The binder covered a mixed surface on a tRNA (guanine-N7)-methyltransferase from Bacillota: a helical patch of aromatic and aliphatic side chains, a loop rich in proline and basic residues, and a cluster of acidic groups. All structures and outcomes described here were predicted by computation, and none was measured.

Target sequence: MRGRNKPWADAFIKEHAEYLFDAKKHFQNQTIYLEIGMGKGDFILQSSQYYPHILHLGVEMNKSIFAIALKKIVQNQAKNILLLQVDAAKLNEYLPPSCVDKIFLNFSDPWPKKRYHKRRLVHPNQLAILEQCLKENGQIIVKTDNEELFDFGLDIFKQRGYGILEVDRDYQTIEGDFVSEYEARFRNLHQPIYRCIVQMKKKEEKQDGLNEKANSSS

Starting binder, a 67-residue minibinder: MSADDYDFTPVPRALRDPEARRRLRRRVEAQIRIVEAGEGPDYGGPEEIAAYLRAKRELLDRLDAAD

Here is the predicted structure of the unmutated complex.
Amino acid sequence: MRGRNKPWADAFIKEHAEYLFDAKKHFQNQTIYLEIGMGKGDFILQSSQYYPHILHLGVEMNKSIFAIALKKIVQNQAKNILLLQVDAAKLNEYLPPSCVDKIFLNFSDPWPKKRYHKRRLVHPNQLAILEQCLKENGQIIVKTDNEELFDFGLDIFKQRGYGILEVDRDYQTIEGDFVSEYEARFRNLHQPIYRCIVQMKKKEEKQDGLNEKANSSS
Amino acid sequence: MSADDYDFTPVPRALRDPEARRRLRRRVEAQIRIVEAGEGPDYGGPEEIAAYLRAKRELLDRLDAAD
């Protein structure tokens, strides 16, 4: 039980509250990359070092894992990372609208039970939340070891009118991408990684669709 | 536990193609090994992890039955 065995986490998070994102304090017109489900922080730390002039936001709901990531970030003295310990389903309560340029979904939970499929980050209910925070023409980058989840997400992205920019079913790491401990271990077992890059279309197109339905009722 | 309740993963090609079946088996075994070691992605609480592992083991049973 991860949370049960980390009593130090509450104290550590309070001690380093300067790393907690607060829109009233930290939001400004800048490039923002968001990782949802940052885990232990391997990806976001590497990304922040490679892109030092971009603000990197990390979201992790599990307190114990969040604290582990925070400790790593503090030890590395990262200055362009801010964190949110929140449920991604409530992310629009913490992030201004249209503020994020790219969203990274790295090895997100597949939720294999049908009754929990609504918890998938690529489910339309969750994507609707993410889309509020994503800028016009902003991108979502998905990387996973789970083919079913990958195909589910691609189908949903197509249905919601995203541009599908890249699809790779045996993705090899390229410059500007980074590998977590999990990904490294999975690759060491010679298993393929699926990756796609999709782009959200203009938000006016969604509003036009609603207006067209209202106008057609005559 | 029913496969329809826990396994959303489609396996039609793996049921017909022994090479695809072998590749999927290795992938699922790798996923189970890493998650059982506590080194998988952070998938919710213990009930969610247990449901994930049950779904993956049921998938392995289906692959074995296709042999």
């Amino acid at each position: 039980m991860r949370g049960r065995n980390k009593p130090w986490a509450d104290a550590f998070i309070k001690e380093h509250a300067e790393y907690l994102f607060d829109a009233k304090k930290h939001f400004q017109n800048q490039t923002i990359y968001l990782e949802i489900g940052m885990g232990k922080g391997d990806f976001i730390l590497q990304s922040s070092q490679y892109y030092p002039h971009i603000l990197h936001l990390g979201v992790e709901m599990n307190k114990s894992i969040f604290a582990i990531a925070l400790k790593k970030i503090v030890q590395n003295q990262a200055k362009n990372i801010l964190l949110l310990q929140v449920d991604a389903a409530k992310l629009n309560e913490y992030l201004p609208p249209s503020c994020v340029d790219k969203i990274f979904l790295n090895f997100s939970d597949p939720w294999p039970k049908k009754r929990y499929h609504k918890r998938r980050l690529v489910h339309p209910n969750q994507l609707a939340i993410l889309e509020q925070c994503l800028k016009e023409n902003g991108q979502i980058i998905v990387k996973t070891d789970n083919e079913e989840l990958f195909d589910f997400g691609l189908d949903i992205f197509k249905q919601r009118g995203y541009g599908i920019l890249e699809v790779d079913r045996d993705y090899q790491t390229i410059e500007g991408d980074f590998v977590s401990e999990y990904e490294a271990r999975f690759r060491n077992l010679h298993q393929p990684i699926y990756r796609c890059i999709v782009q959200m279309k203009k938000k006016e197109e969604k509003q036009d669709g609603l207006n067209e339905k209202a106008n057609s009722s005559s | 536990m029913s496969a329809d309740d826990y396994d959303f993963t489609p396996v039609p090609r793996a049921l017909r193609d022994p090479e695809a079946r072998r590749r999927l088996r290795r992938r699922v075994e790798a996923q189970i090994r890493i998650v059982e070691a506590g080194e998988g992605p952070d998938y919710g609480g213990p009930e969610e992890i247990a449901a994930y592992l049950r779904a993956k083991r049921e998938l392995l049973d289906r692959l074995d039955a296709a042999d």

Mutations always refer to the binder, and target residues are identified as such. Each variant was built on the running best and compared with it.

## Variant 1: V11K

V11, in a loop near the binder's N-terminus, had no lasting contact with the target. Lysine there was predicted to be damaging, and the starting design was kept. No reliable binding mode emerged, which the contacts of valine did not explain.

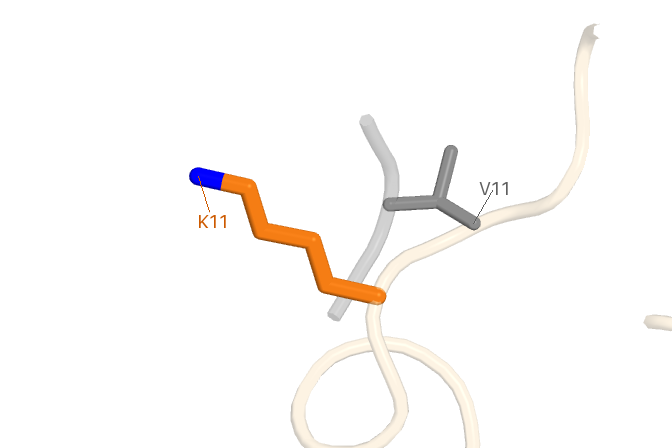
V11K, with no target residue near enough to draw; close-ups show old side chains in gray, new ones in orange and target residues in blue. These views use one predicted model apiece and draw its polar contacts as dashes; the discussion ignores those that don't recur across predictions.

## Variant 2: R26L+Y43M+A51F+R54E

R26, in helix 3, grazed target Q191, and the loop residue Y43 lay against target S108, D109 and P110. In helix 4, A51 had no steady partner, while R54 sat near the like charge of target K113. The modelled interface deteriorated, and the set was dropped. The binder could not be placed reliably. Losing the tyrosine ring may have outweighed any relief of repulsion, but no mutation was isolated.

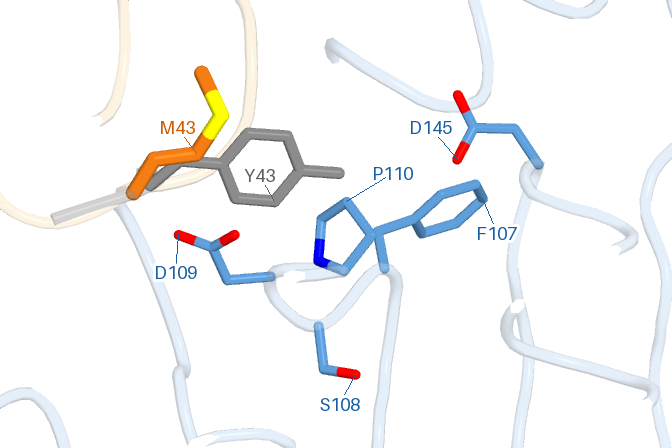
Y43M overlaid on the earlier pose, with target F107, S108, D109, P110 and D145.

## Variant 3: T9V

The loop residue T9 only brushed target E148. With valine, the modelled interaction got weaker, so threonine stayed. The pose became uncertain, a result that so marginal a contact did not account for.

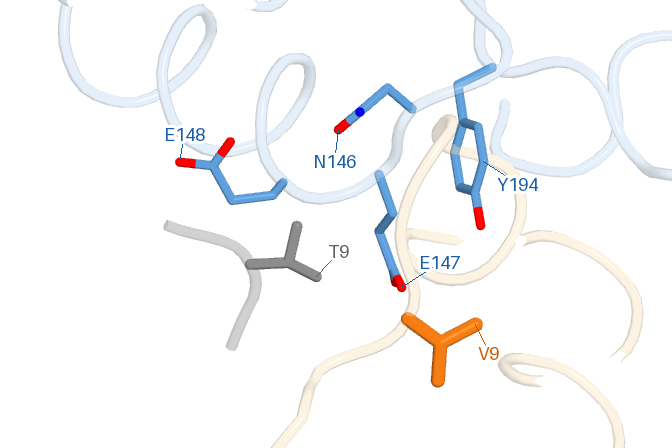
T9V overlaid on the earlier pose, with target N146, E147, E148 and Y194.

## Variant 4: I32L

I32, in helix 3, made no persistent target contact. With leucine the modelled interface improved greatly, and this became the running best. L32 had no partner either, although binder D7 gained packing on target H117 and binder Q31 lost packing on target D145. The effect was probably indirect, perhaps because leucine suits a helix better than β-branched isoleucine.

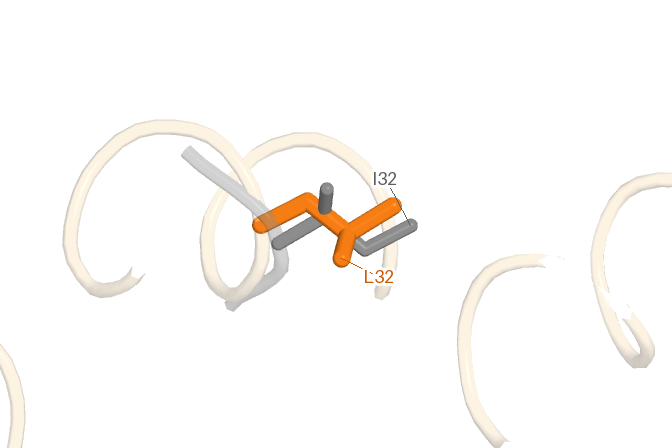
I32L, with no target residue close enough to be shown.

## Variant 5: Y6K+P10K+G38E+G40Y

Y6, in helix 1, rested on target P112 and K113, and P10 on target E148. The loop glycines both skimmed target R2, with G40 also brushing target Y182. The combination was predicted to be severely damaging and was discarded. It gave no dependable pose. Glycine and proline shape loops in ways other residues cannot, so the backbone may have suffered.

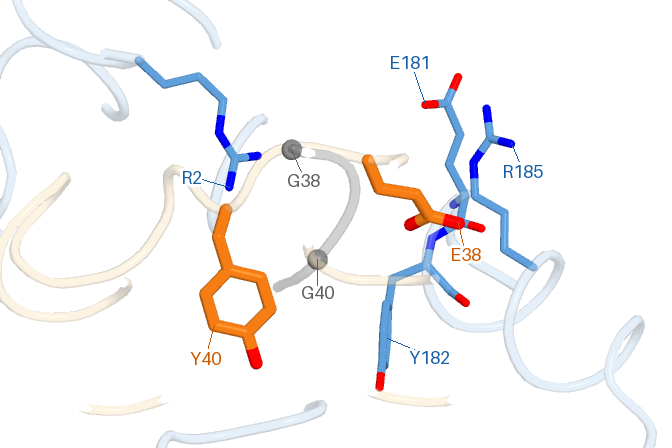
G40Y and G38E overlaid on the earlier pose, with target R2, E181, Y182 and R185.

## Variant 6: T9D+Q31L+I34A+A55R

T9 now had no steady partner. In helix 3, Q31 hydrogen-bonded to the side chain and backbone of target D145 and lay on target F186, while I34 nestled among target Y182, R185, F186 and L189. A55 touched target P112. The modelled interaction got much weaker, and the running best stood. The complex was left undefined. Leucine cannot make glutamine's hydrogen bonds and alanine fills little space, but the blame could not be apportioned.

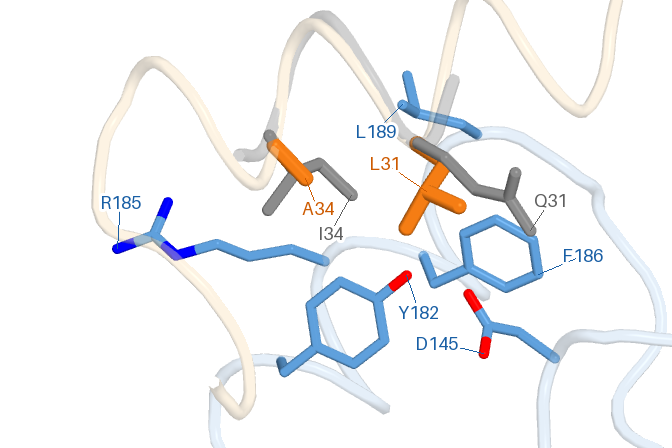
Q31L and I34A overlaid on the earlier pose, with target D145, Y182, R185, F186 and L189.

## Variant 7: D42E

The loop residue D42 formed salt bridges with target R2 and K40, hydrogen-bonded to the K40 backbone and packed against target G39, K40 and I65. The modelled interface deteriorated sharply, so aspartate remained. No trustworthy pose was found. Since the charge was preserved, the extra methylene may have fitted poorly in this particular setting.

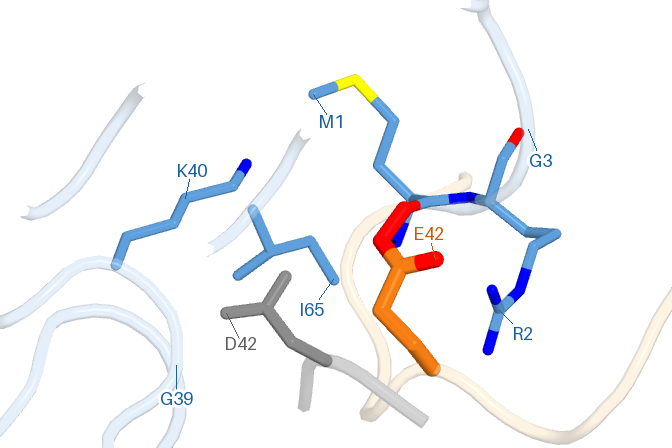
D42E with target M1, R2, G3, G39, K40 and I65.

## Variant 8: E48D

E48, in helix 4, lay against target W111. Shortening it was predicted to be damaging, and glutamate was retained. D48 scarcely reached the tryptophan, although binder P10 gained contact with target E147. Glutamate's longer aliphatic stem probably supplied the packing on the ring.

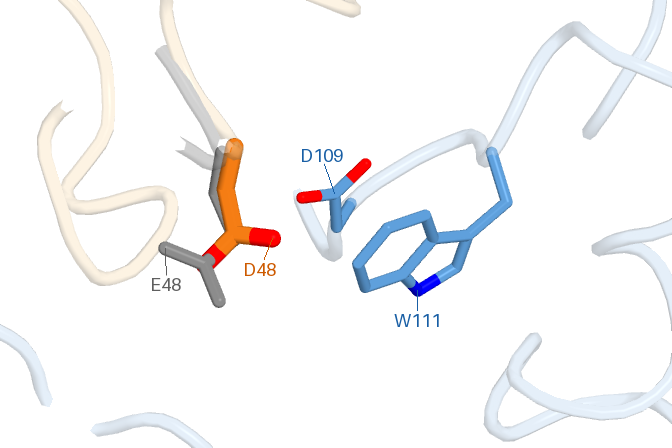
E48D with target D109 and W111.

## Variant 9: E39M

E39, in the loop after helix 3, packed along target R185 and formed a salt bridge with it. Methionine made the modelled interaction far weaker and was not kept. The binder had no settled placement, suggesting that a similar length was insufficient without a polar partner for the guanidinium group.

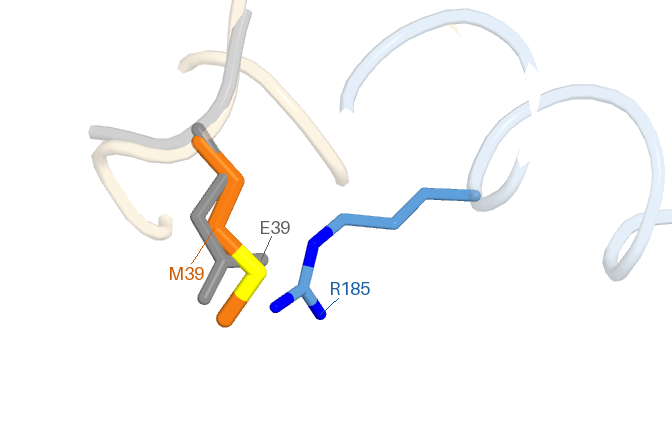
E39M with target R185.

## Variant 10: R27Y

R27, in helix 3, stretched over target F186 and Y194 and hydrogen-bonded to the latter. The modelled interface deteriorated, leaving arginine in place. Y27 kept the F186 contact and hydrogen-bonded to target D145, but lost Y194, and the pose shifted. Binder D4 and R23 picked up target K114 and H190, respectively, while binder D7, P10 and A30 lost packing. The rigid ring apparently could not reproduce arginine's flexible reach.

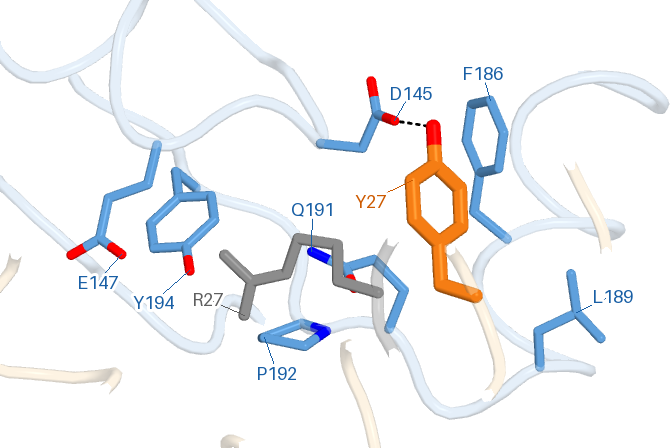
R27Y with target D145, E147, F186, L189, Q191, P192 and Y194.

## Variant 11: A30S+E39K+G44A+P46T

A30, in helix 3, sat against target F186 and L189, and E39 paired with target R185. The loop residue G44 grazed target N62 and I65, while P46, in helix 4, had no steady contact. This set was predicted to be strongly damaging and was abandoned. No credible pose remained. A lysine facing arginine and a hydroxyl on a nonpolar patch were both plausible causes.

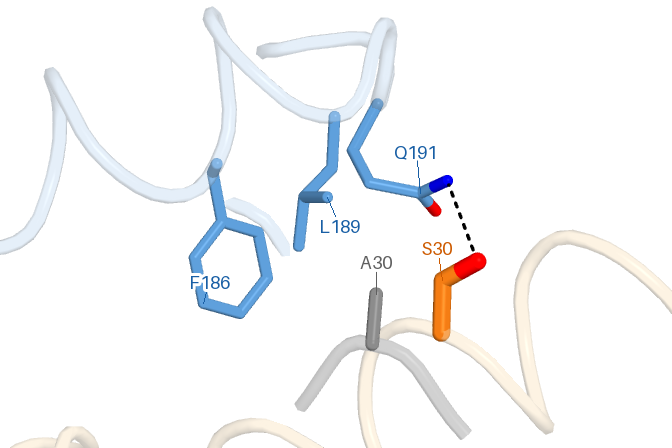
A30S with target F186, L189 and Q191.

## Variant 12: I34V

I34 occupied the patch formed by target Y182, R185, F186 and L189. With valine the modelled interaction got much weaker, and isoleucine stayed. The loss of a single carbon left the pose unresolved, suggesting that this patch needed to be filled closely.

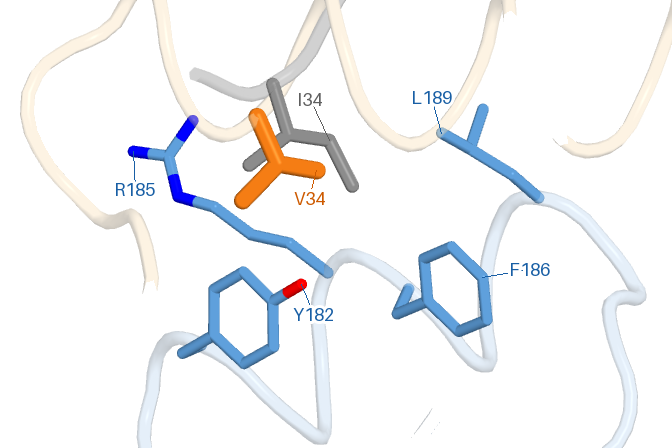
I34V with target Y182, R185, F186 and L189.

## Variant 13: E39Q

E39 still held target R185 through packing and a salt bridge. Glutamine was predicted to be advantageous and joined the running best. Q39 kept the packing and hydrogen-bonded to the arginine. Binder T9 gained contact with target E148, while binder D5 and D7 lost contacts with target K114 and H117, respectively. Given the methionine result, a hydrogen-bond acceptor seemed to matter more than charge, though the contacts did not show why the amide did better.

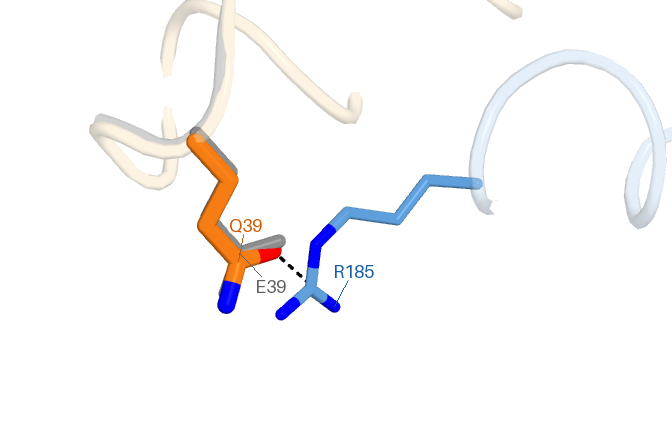
E39Q with target R185.

## Variant 14: V11K

V11 still lacked a steady partner, now in a binder carrying I32L+E39Q. The modelled interface deteriorated, and valine was retained. K11 formed salt bridges with target E147 and D151 but approached the like charge of target R169. Binder residues 5 to 7 gained contacts with target P112 and K114, whereas binder T9 and P10 left target E148 and binder D42 lost packing on target K40. Those losses may have outweighed the new ion pairs.

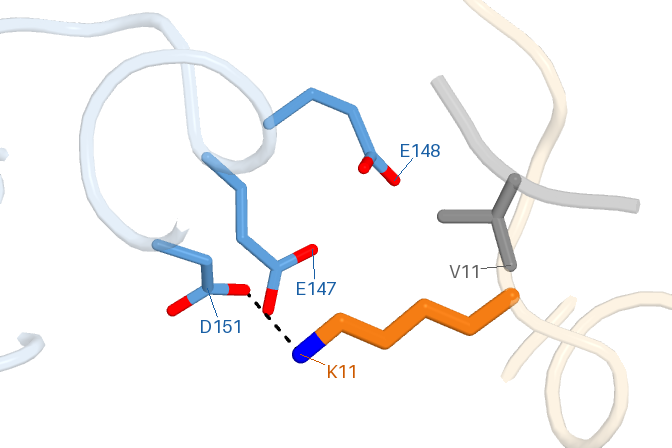
V11K with target E147, E148 and D151.

## Variant 15: R26Q+Q39I+D42Y+K56A

R26 skimmed target Q191, and K56, in helix 4, skimmed target N146. Q39 hydrogen-bonded to target R185, while D42 paired with target K40 and packed on target G39 and I65. The modelled interaction became far weaker, and nothing was carried forward. The binder lacked a convincing pose. Removing the polar partners of R185 and K40 was a likely cause, though neither change was tested alone.

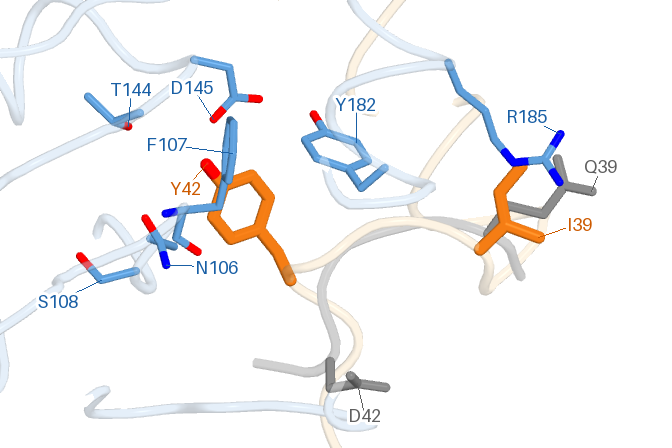
D42Y and Q39I overlaid on the earlier pose, with target N106, F107, S108, T144, D145, Y182 and R185.

## Variant 16: Y6R+T9V+P10I+D42E

Y6 had no steady contact at this stage, T9 and P10 rested on target E148, and D42 engaged target G39, K40 and I65. The modelled interface improved, and all four mutations entered the running best.

R6 made a backbone hydrogen bond with target K114, V9 packed on target K114 and E148, and I10 had no lasting partner. E42 kept the packing and salt bridge but lost the hydrogen bond to the K40 backbone, and binder K56 gained a hydrogen bond to target N146. T9V and D42E had each been unfavorable alone in earlier backgrounds, so their effects seemed to depend on context. No single mutation could be credited.

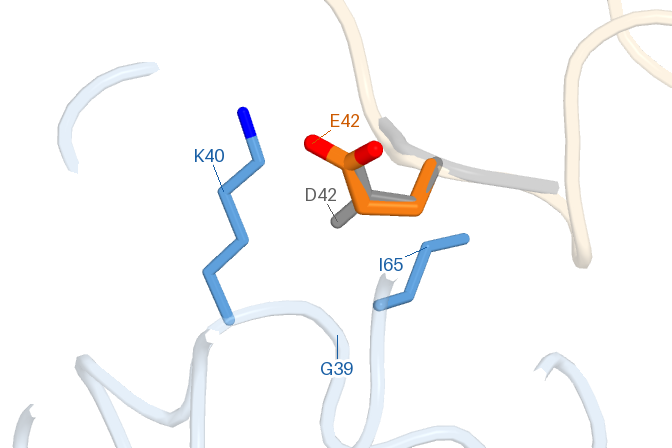
D42E with target G39, K40 and I65.

## Variant 17: V11K

V11, now following V9 and I10, remained without a steady target contact. The modelled interaction got stronger, and lysine was adopted. K11 again bridged target E147 and D151 near target R169, and binder K56 gained packing on target P112. This time binder residue 9 kept its contact with target E148, so the altered loop may have let lysine reach the acids at less cost.

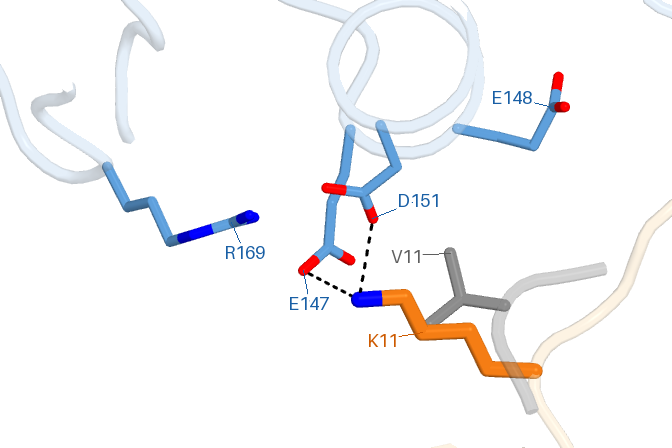
V11K with target E147, E148, D151 and R169.

## What the target favored

The overall best was variant 17, carrying Y6R+T9V+P10I+V11K+I32L+E39Q+D42E. Its interface was predicted with confidence and was greatly improved over the start.

Final sequence: MSADDRDFVIKPRALRDPEARRRLRRRVEAQLRIVEAGQGPEYGGPEEIAAYLRAKRELLDRLDAAD

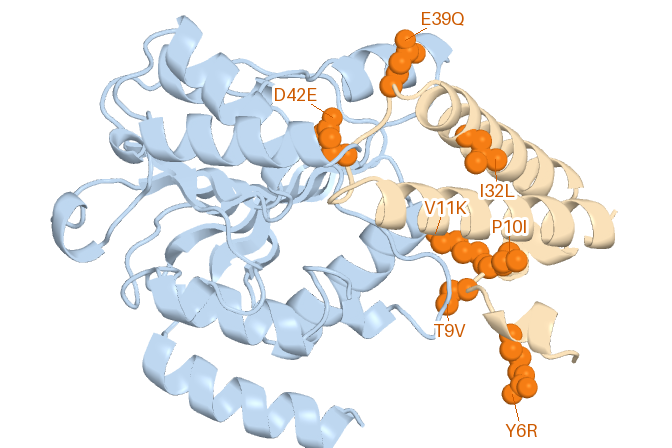
The final complex, with the target in pale blue, the binder in pale orange and side chains that differ from the start as orange spheres.

The predictions favored a close nonpolar fit on the target patch around Y182, F186 and L189, supplied by binder I34 with A30 beside it. Binder R27 reached target E147 and Y194, and binder Q31 hydrogen-bonded to target D145. Leucine was preferred at binder position 32, apparently for indirect reasons.

Along the target loop from S108 to K113, binder Y43, E48, Y52 and A55 provided packing, with glutamate's length favored at 48. Target R185 was best met by a hydrogen-bond acceptor at binder position 39, preferably glutamine, and target K40 by an acid at 42, whose suitable length depended on context. Lysine at binder position 11 complemented target E147 and D151, but helped only after variant 16's changes.

The predictions argued against shortening binder I34 or E48, replacing R27 with tyrosine, or placing a nonpolar residue at 39. Large sets of mutations that disturbed these anchors or the binder's loop glycines also fared poorly.